The binder covers a stretch of β-strand and its neighbouring loops on a PilZ domain-containing protein from Pseudomonadaceae. This surface combines hydrophobic side chains and open backbone with charged arginine and glutamate residues.

Target sequence: MVGKSVQATMLVPRSNGRGLIFSEVRVVRAFDYPIAGRSFRFAIHPPVAPLGRVAYVISEFKTGRQCGLLHMKAKRRLISAAERHLAEVVRVQGETELVRLIEQTQAEGTLNDY

Starting 80-residue minibinder: DEYDLMMAVMEKLLNKEPKLNKPVSIVVEFEGKTYNVEAKVIFLSDGDLRVYAKLTIDGEEKVLAVIPDKFEEELKASLN

Backbone model:
Amino acid sequence: MVGKSVQATMLVPRSNGRGLIFSEVRVVRAFDYPIAGRSFRFAIHPPVAPLGRVAYVISEFKTGRQCGLLHMKAKRRLISAAERHLAEVVRVQGETELVRLIEQTQAEGTLNDY
Amino acid sequence: DEYDLMMAVMEKLLNKEPKLNKPVSIVVEFEGKTYNVEAKVIFLSDGDLRVYAKLTIDGEEKVLAVIPDKFEEELKASLN
């Protein structure tokens, strides 16, 4: 299938859902991010429940796994802020290890398609 | 526990003989509380079943997606 659009909602895992229960959340932004020559999609969405001063969550799109938190409320710079966060994750974890972890999680099961 | 609540929702849903993509209203008594649940069964594009449940938890309306797991075969049979 060619030219798939970004979906308006996505599923993210719930705590204590035992891998079977997921929340539907509104996708505020989505973007592709390169890591070690591979391209991965990430989404920025509101937290499922109030979480202190957190305004948005960064999740890996296919699995809904949380990859970071954002405290800024302005939507205009969300993608840039998420990219800066991912760059820090890559720096700390290493590109190869991060790709391995993402792909392992995707292989265990995906929730969302794009 | 949300898992056990959703399993109770599944049992009630089966008794309603649900139709694909048609919301059904059910009432579930769980741990001393009454939940009014609007549930529907859908097929995803990959052929997997999901049950969407809209209910109020702690004063907030939520939409949850549930993998039927052990109820999958019974749900598939009920859809026909």
């Amino acid at each position: 299938m060619v030219g798939k659009s970004v979906q308006a909602t996505m599923l993210v895992p719930r705590s204590n859902g035992r891998g079977l229960i997921f929340s539907e959340v509104r996708v505020v932004r989505a973007f592709d991010y390169p890591i070690a020559g591979r391209s991965f999609r990430f989404a920025i969405h509101p937290p499922v429940a109030p979480l202190g001063r957190v305004a948005y969550v960064i999740s890996e799109f296919k699995t809904g796994r949380q990859c970071g938190l954002l405290h800024m409320k302005a939507k205009r710079r969300l993608i840039s802020a998420a990219e800066r966060h991912l760059a820090e994750v890559v720096r700390v974890q290493g590109e190869t290890e991060l790709v391995r972890l993402i792909e392992q999680t995707q292989a265990e099961g995906t929730l969302n398609d794009y | 526990d949300e898992y056990d609540l959703m399993m109770a929702v599944m049992e009630k849903l089966l008794n309603k003989e649900p139709k694909l993509n048609k919301p059904v209203s059910i009432v579930v008594e769980f741990e001393g509380k009454t939940y009014n649940v609007e549930a529907k069964v859908i097929f995803l594009s990959d052929g997997d079943l999901r049950v969407y449940a809209k209910l109020t938890i702690d004063g907030e309306e939520k939409v949850l997606a549930v993998i039927p797991d052990k109820f999958e075969e019974e749900l598939k049979a009920s859809l026909n």

All structures and binding outcomes here are computer predictions, not measurements. Each mutant is made from the best design so far, called the parent, and compared with it.

At the start, binder Val63, Ala65 and Ile67, in and just after strand 4, form backbone hydrogen bonds with target Glu24, Phe22 and Leu20, respectively. Binder Asp1 and Glu2 form salt bridges with target Arg18 and Arg14.

Following p.Tyr3Trp/p.Val66Leu, the complex shows essentially unchanged predicted binding. In helix 1, Trp3 keeps the tyrosine's packing against target Arg18, Leu20 and Ile21 and adds Gly17, while position 66 stays at the fringe. The extra bulk appears to buy little, and the parent is kept.

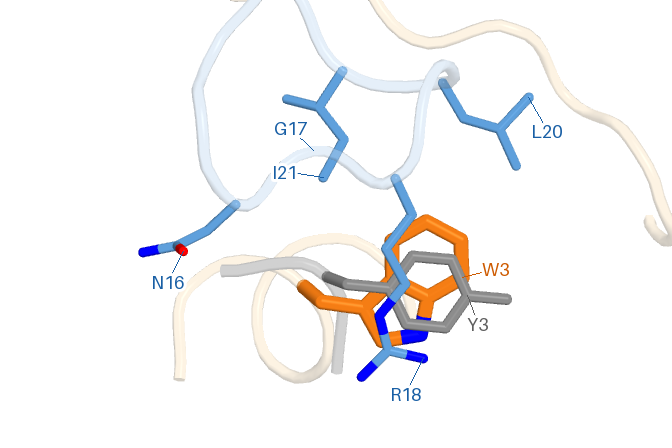
The p.Tyr3Trp edit, old side chain in gray and new in orange, with target Arg18, Leu20 and Ile21 in blue. Each close-up shows one of several predicted models, with close polar atoms joined by dashes; the text counts only contacts that most of the models share.

In the model, p.Tyr52Lys/p.Ile67Tyr seems to hurt binding. In the parent, Tyr52 on strand 3 grazes target Leu11 and Glu24, and Ile67 rests against target Leu20 and Phe22. The mutant cannot be placed reliably, so contacts cannot explain the loss.

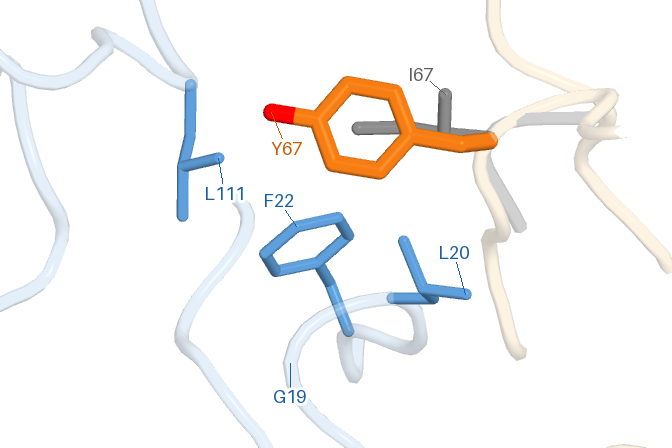
The p.Ile67Tyr edit with target Leu20, Phe22 and Leu111.

The predicted effect of p.Met6Trp/p.Ile67Leu is strongly unfavorable for binding. Both edits replace residues that make hydrophobic contacts, Met6 with target Ile21 and Ile67 with target Leu20 and Phe22. A poor steric fit is plausible, but there is no dependable model of the complex to check.

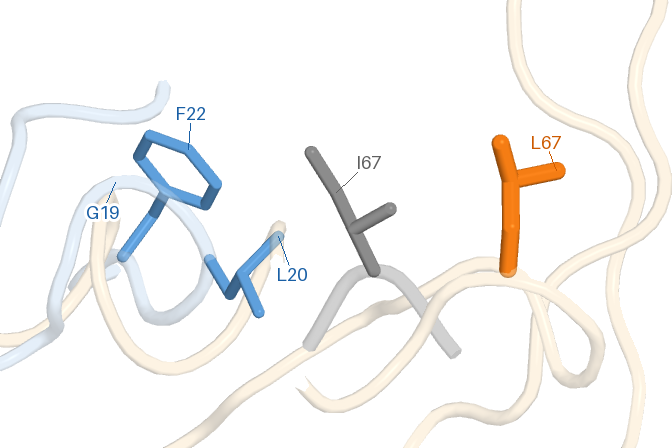
The p.Ile67Leu edit, overlaid on the parent's pose, with target Leu20 and Phe22.

What p.Asp48Lys/p.Arg50Ile/p.Tyr52Lys does is boost predicted binding. On strand 3, Lys52 turns a glancing contact with target Glu24 into a salt bridge. Ile50 brushes target Leu11 where arginine brushed Thr110, and Lys48 just reaches that threonine. The new charge pair is an appealing explanation, though the edits are not separated and Lys52 also appeared in a losing pair. This mutant becomes the parent.

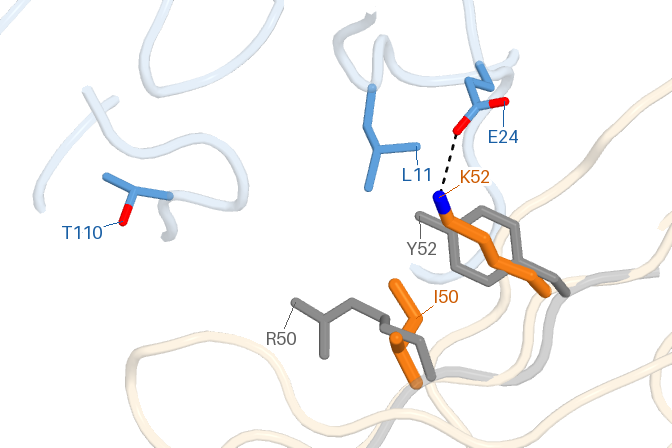
The p.Tyr52Lys and p.Arg50Ile edits with target Leu11, Glu24 and Thr110.

Against the parent, p.Asp4Thr/p.Leu64Pro/p.Ile67Thr is expected to lose heavily on binding. Asp4 only skims target Arg18, but Leu64 lies against target Arg14 and Ile21. Proline may distort strand 4, and threonine offers target Leu20 and Phe22 less hydrophobic surface than isoleucine. With no trustworthy placement of the mutant, both ideas remain conjecture.

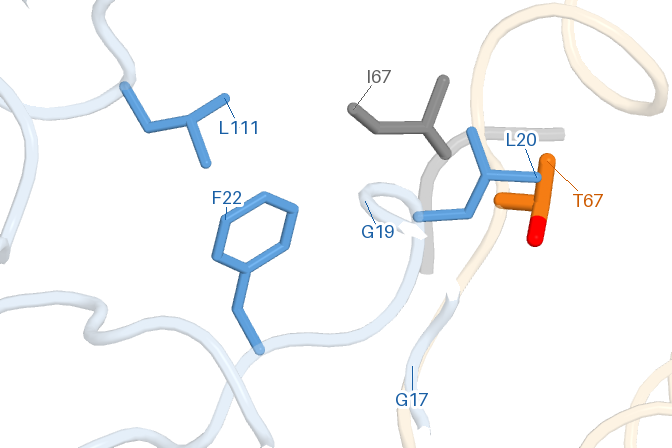
The p.Ile67Thr edit, overlaid on the parent's pose, with target Leu20, Phe22 and Leu111.

Following p.Tyr3Gln, the complex shows impaired predicted binding. In this parent's model, Tyr3 lies against target Arg18, while Gln3 meets both Arg18 and Ile21. The contacts alone do not explain the loss, but a polar amide may suit this partly hydrophobic patch less well.

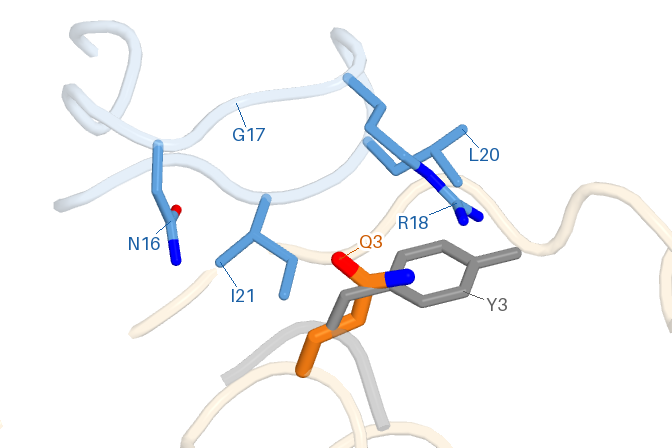
The p.Tyr3Gln edit with target Arg18, Leu20 and Ile21.

As computed, p.Asp1Gly/p.Tyr3Arg seems to weaken binding. Glycine at the binder's N-terminus gives up the salt bridge to target Arg18. Arg3 touches target Ile21 but brings a positive charge close to that same arginine. Attraction thus appears to give way to repulsion, and either edit could contribute.

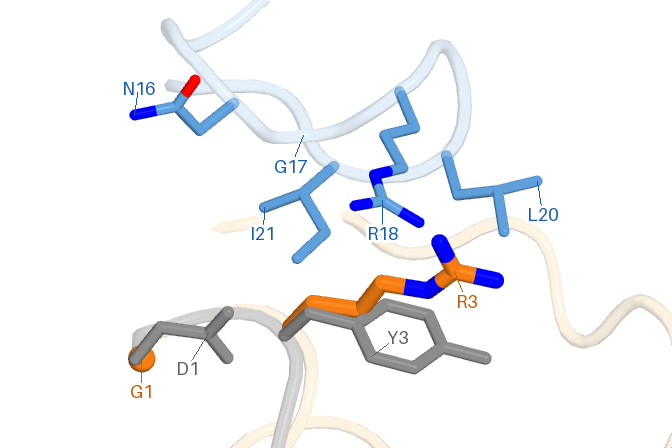
The p.Tyr3Arg and p.Asp1Gly edits with target Arg18, Leu20 and Ile21.

The modelled effect of p.Phe43Lys is favorable for binding. Neither side chain at this strand 2 position makes a lasting contact with the target, yet nearby binder Ser45 gains a backbone hydrogen bond to target Asp113. The benefit is presumably indirect, perhaps a shift in the adjoining loop or a longer-range attraction to the aspartate. Lys43 is carried forward in the new parent.

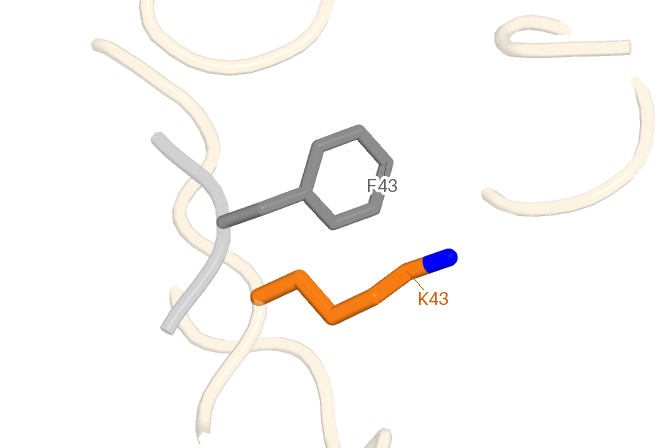
The p.Phe43Lys edit, with no target residue near enough to be drawn.

What p.Lys48Tyr does is reduce predicted binding. Lys48 on strand 3 lightly touches target Gly109 and Thr110, whereas tyrosine finds no stable partner. Such faint contacts hardly account for the drop, so the lost positive charge may matter too. The parent keeps its lysine.

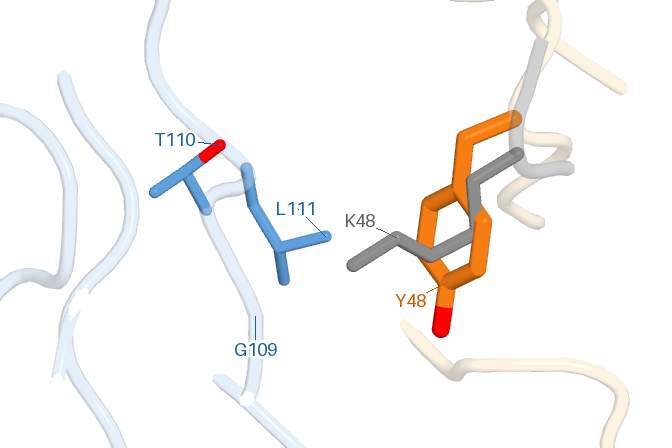
The p.Lys48Tyr edit with target Gly109, Thr110 and Leu111.

Against the parent, p.Tyr3Lys/p.Lys19Asp/p.Leu64Tyr loses by a wide margin on computed binding. Lys3 retains target Ile21 but lets go of Arg18 and Leu20. Tyr64 merely grazes target Arg14 and the adjacent strand, where leucine sat against the arginine, and binder position 19 stays off the interface. The bond from binder Ser45 to target Asp113 also disappears. Poorer packing at two sites is a likely cause.

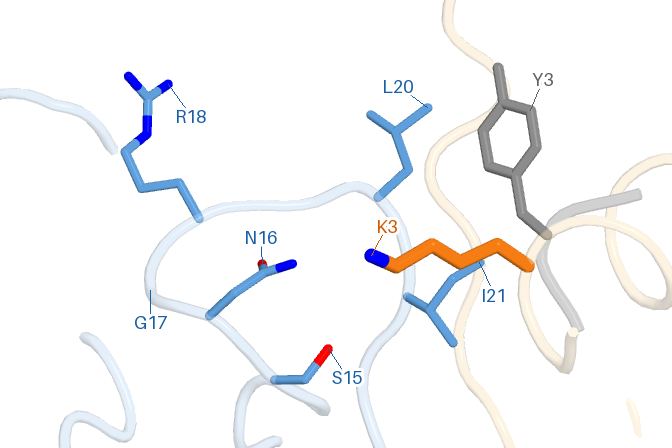
The p.Tyr3Lys edit with target Arg18, Leu20 and Ile21.

Following p.Tyr3Lys/p.Leu64Glu, the complex shows weaker modelled binding. On strand 4, Glu64 forms a salt bridge with target Arg14 and a hydrogen bond to target Ser23. Lys3, however, loses the tyrosine's packing and puts a like charge beside target Arg18. That cost may outweigh the new polar contacts, although Glu64 is not tested alone.

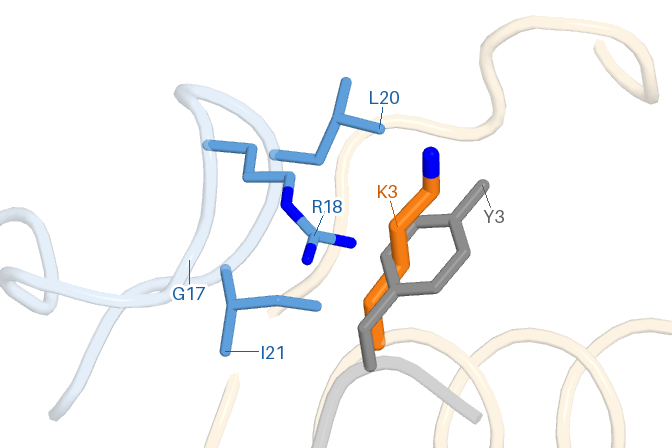
The p.Tyr3Lys edit with target Gly17, Arg18, Leu20 and Ile21.

In the prediction, p.Glu2Asp/p.Tyr3Leu/p.Lys62Ile seems to matter little for binding. The shorter Asp2 still pairs with target Arg14, and Leu3 covers target Arg18, Leu20 and Ile21 as tyrosine does. This suggests that position 3 needs hydrophobic surface more than a ring. Ile62 removes a positive charge near target Arg14, but the set brings no net gain and the parent stands.

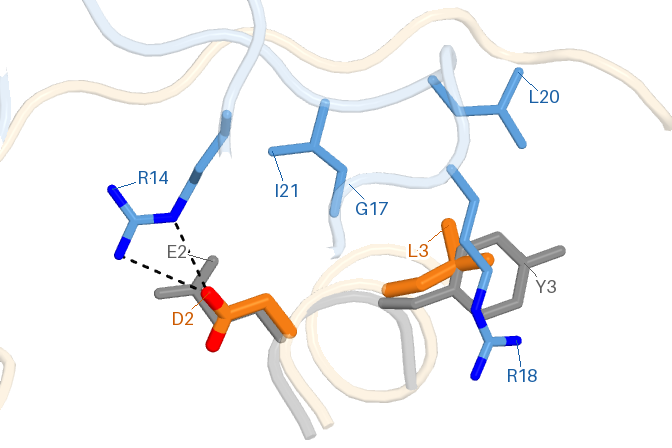
The p.Tyr3Leu and p.Glu2Asp edits with target Arg14, Arg18, Leu20 and Ile21.

The expected effect of p.Tyr3Gln/p.Ile67Gln is unfavorable for binding. Gln3 holds on to target Ile21 alone. Gln67 keeps its backbone hydrogen bond and its contact with target Phe22, but no longer nestles against Leu20 or Leu111. New contacts from binder Leu44, Asp46 and Ile50 apparently do not make up for the lost hydrophobic cover.

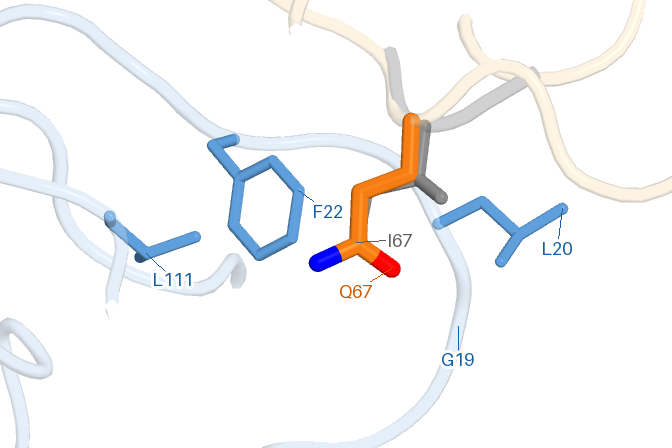
The p.Ile67Gln edit with target Leu20, Phe22 and Leu111.

What p.Leu44Asn/p.Val66Ile does is leave predicted binding about where it was. On strand 2, Asn44 trades packing against target Leu111 for a hydrogen bond to the backbone of target Thr110. Ile66 settles onto target Ile21 while binder Tyr3 leaves it. The exchanges may roughly cancel, and neither edit is kept.

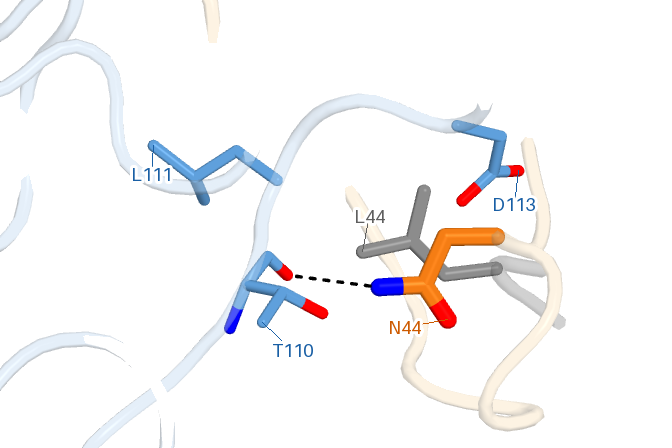
The p.Leu44Asn edit with target Thr110, Leu111 and Asp113.

Against the parent, p.Tyr3Gln/p.Met6Trp is predicted to lose badly on binding. Both helix 1 positions lose target Ile21, and binder Val63 and Ile67 lose their backbone hydrogen bonds to the target strand. Gln3 alone did less harm in an earlier parent, and both mutants carrying Trp6 fare very poorly, so the bulky indole may be prying the paired strands apart.

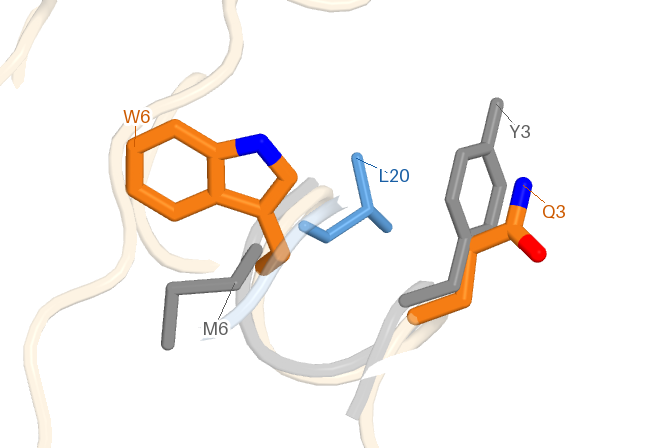
The p.Tyr3Gln and p.Met6Trp edits, with the parent overlaid on the mutant's pose, beside target Leu20.

Following p.Ile50Tyr/p.Ala65Leu/p.Ile67Leu, the complex shows severely impaired computed binding. Tyr50 reaches target Phe22, and Leu65 keeps alanine's contacts with target Leu11 and Phe22. Leu67 loses target Leu111, and binder Ser45 loses its bond to target Asp113. These changes look modest for so large a drop. Crowding by the two enlarged side chains is possible, as is a poor fit of Leu67, which also featured in an earlier large loss.

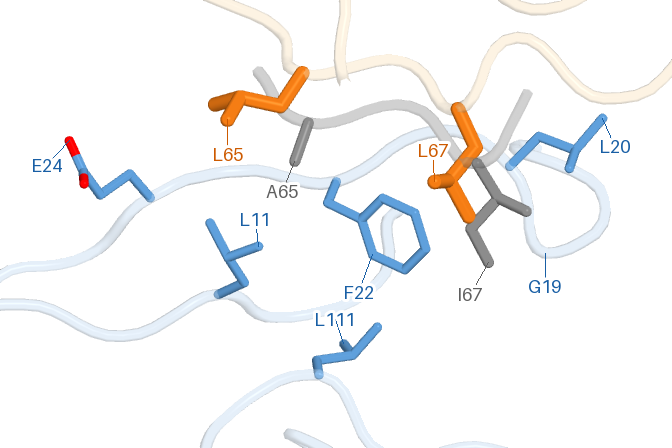
The p.Ile67Leu and p.Ala65Leu edits with target Leu11, Leu20, Phe22 and Leu111.

In the model, p.Asp46Ser/p.Ile67Tyr seems to help binding. Tyr67 gives up isoleucine's contacts with target Leu20, including the backbone hydrogen bond, but lies against target Phe22 and Leu111 and hydrogen bonds to the backbone of Thr110. In a binder loop, Ser46 grazes that threonine as aspartate did, without the charge. Binder Leu44 gains target Asn112 and Asp113, and Ile50 gains target Leu11, while binder Met6 and Asp69 lose their packing. This mutant becomes the parent.

Tyr67 and Lys52 lost when added together to the starting design, so context appears to matter. Perhaps the tyrosine fits only once binder Arg50 or Asp46, both near target Thr110, has been replaced, but no mutant isolates this.

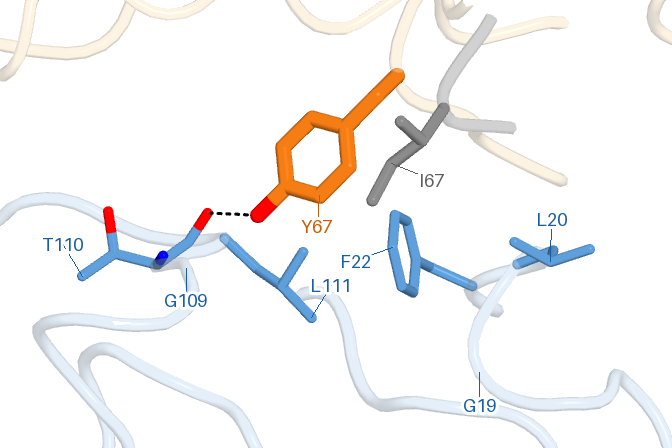
The p.Ile67Tyr edit with target Phe22, Thr110 and Leu111.

This last mutant is the best overall, with a confidently modelled interface and far better predicted binding than the start. It carries p.Phe43Lys/p.Asp46Ser/p.Asp48Lys/p.Arg50Ile/p.Tyr52Lys/p.Ile67Tyr.

Final sequence: DEYDLMMAVMEKLLNKEPKLNKPVSIVVEFEGKTYNVEAKVIKLSSGKLIVKAKLTIDGEEKVLAVYPDKFEEELKASLN

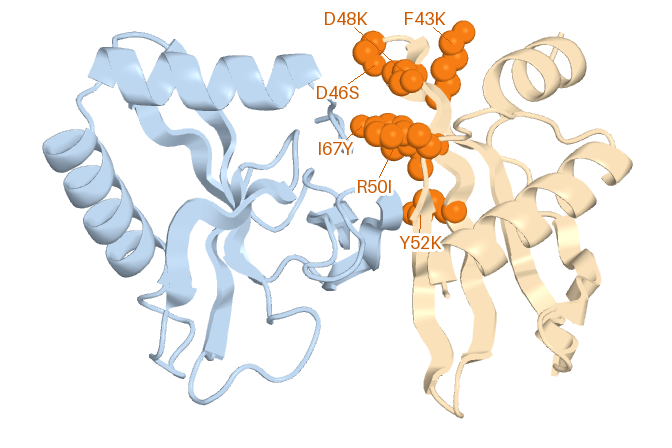
The whole final complex, target in pale blue and binder in pale orange, with side chains that differ from the start as orange spheres.

For this target, the predictions favor a binder whose strand 4 pairs with the target's backbone, Val63 with target Glu24 and Ala65 with target Phe22. Around that pairing they favor hydrophobic cover: tyrosine, tryptophan or leucine at position 3 over target Leu20 and Ile21, Leu64 against target Arg14 and Ile21, and Ile50 against target Leu11 and Leu111. In the best design, acids at positions 1 and 2 face target Arg18 and Arg14, and Lys52 faces target Glu24. Binder Leu44, Ser45 and, given suitable neighbours, Tyr67 hold the target loop from Thr110 to Asp113. Lysines at 43 and 48 are favored despite little direct contact.

The predictions disfavor glutamine or a positive charge at position 3. On the less direct evidence of combined edits, they also argue against tryptophan at 6, proline or tyrosine at 64, added bulk at 50 and 65, and leucine, threonine or glutamine at 67.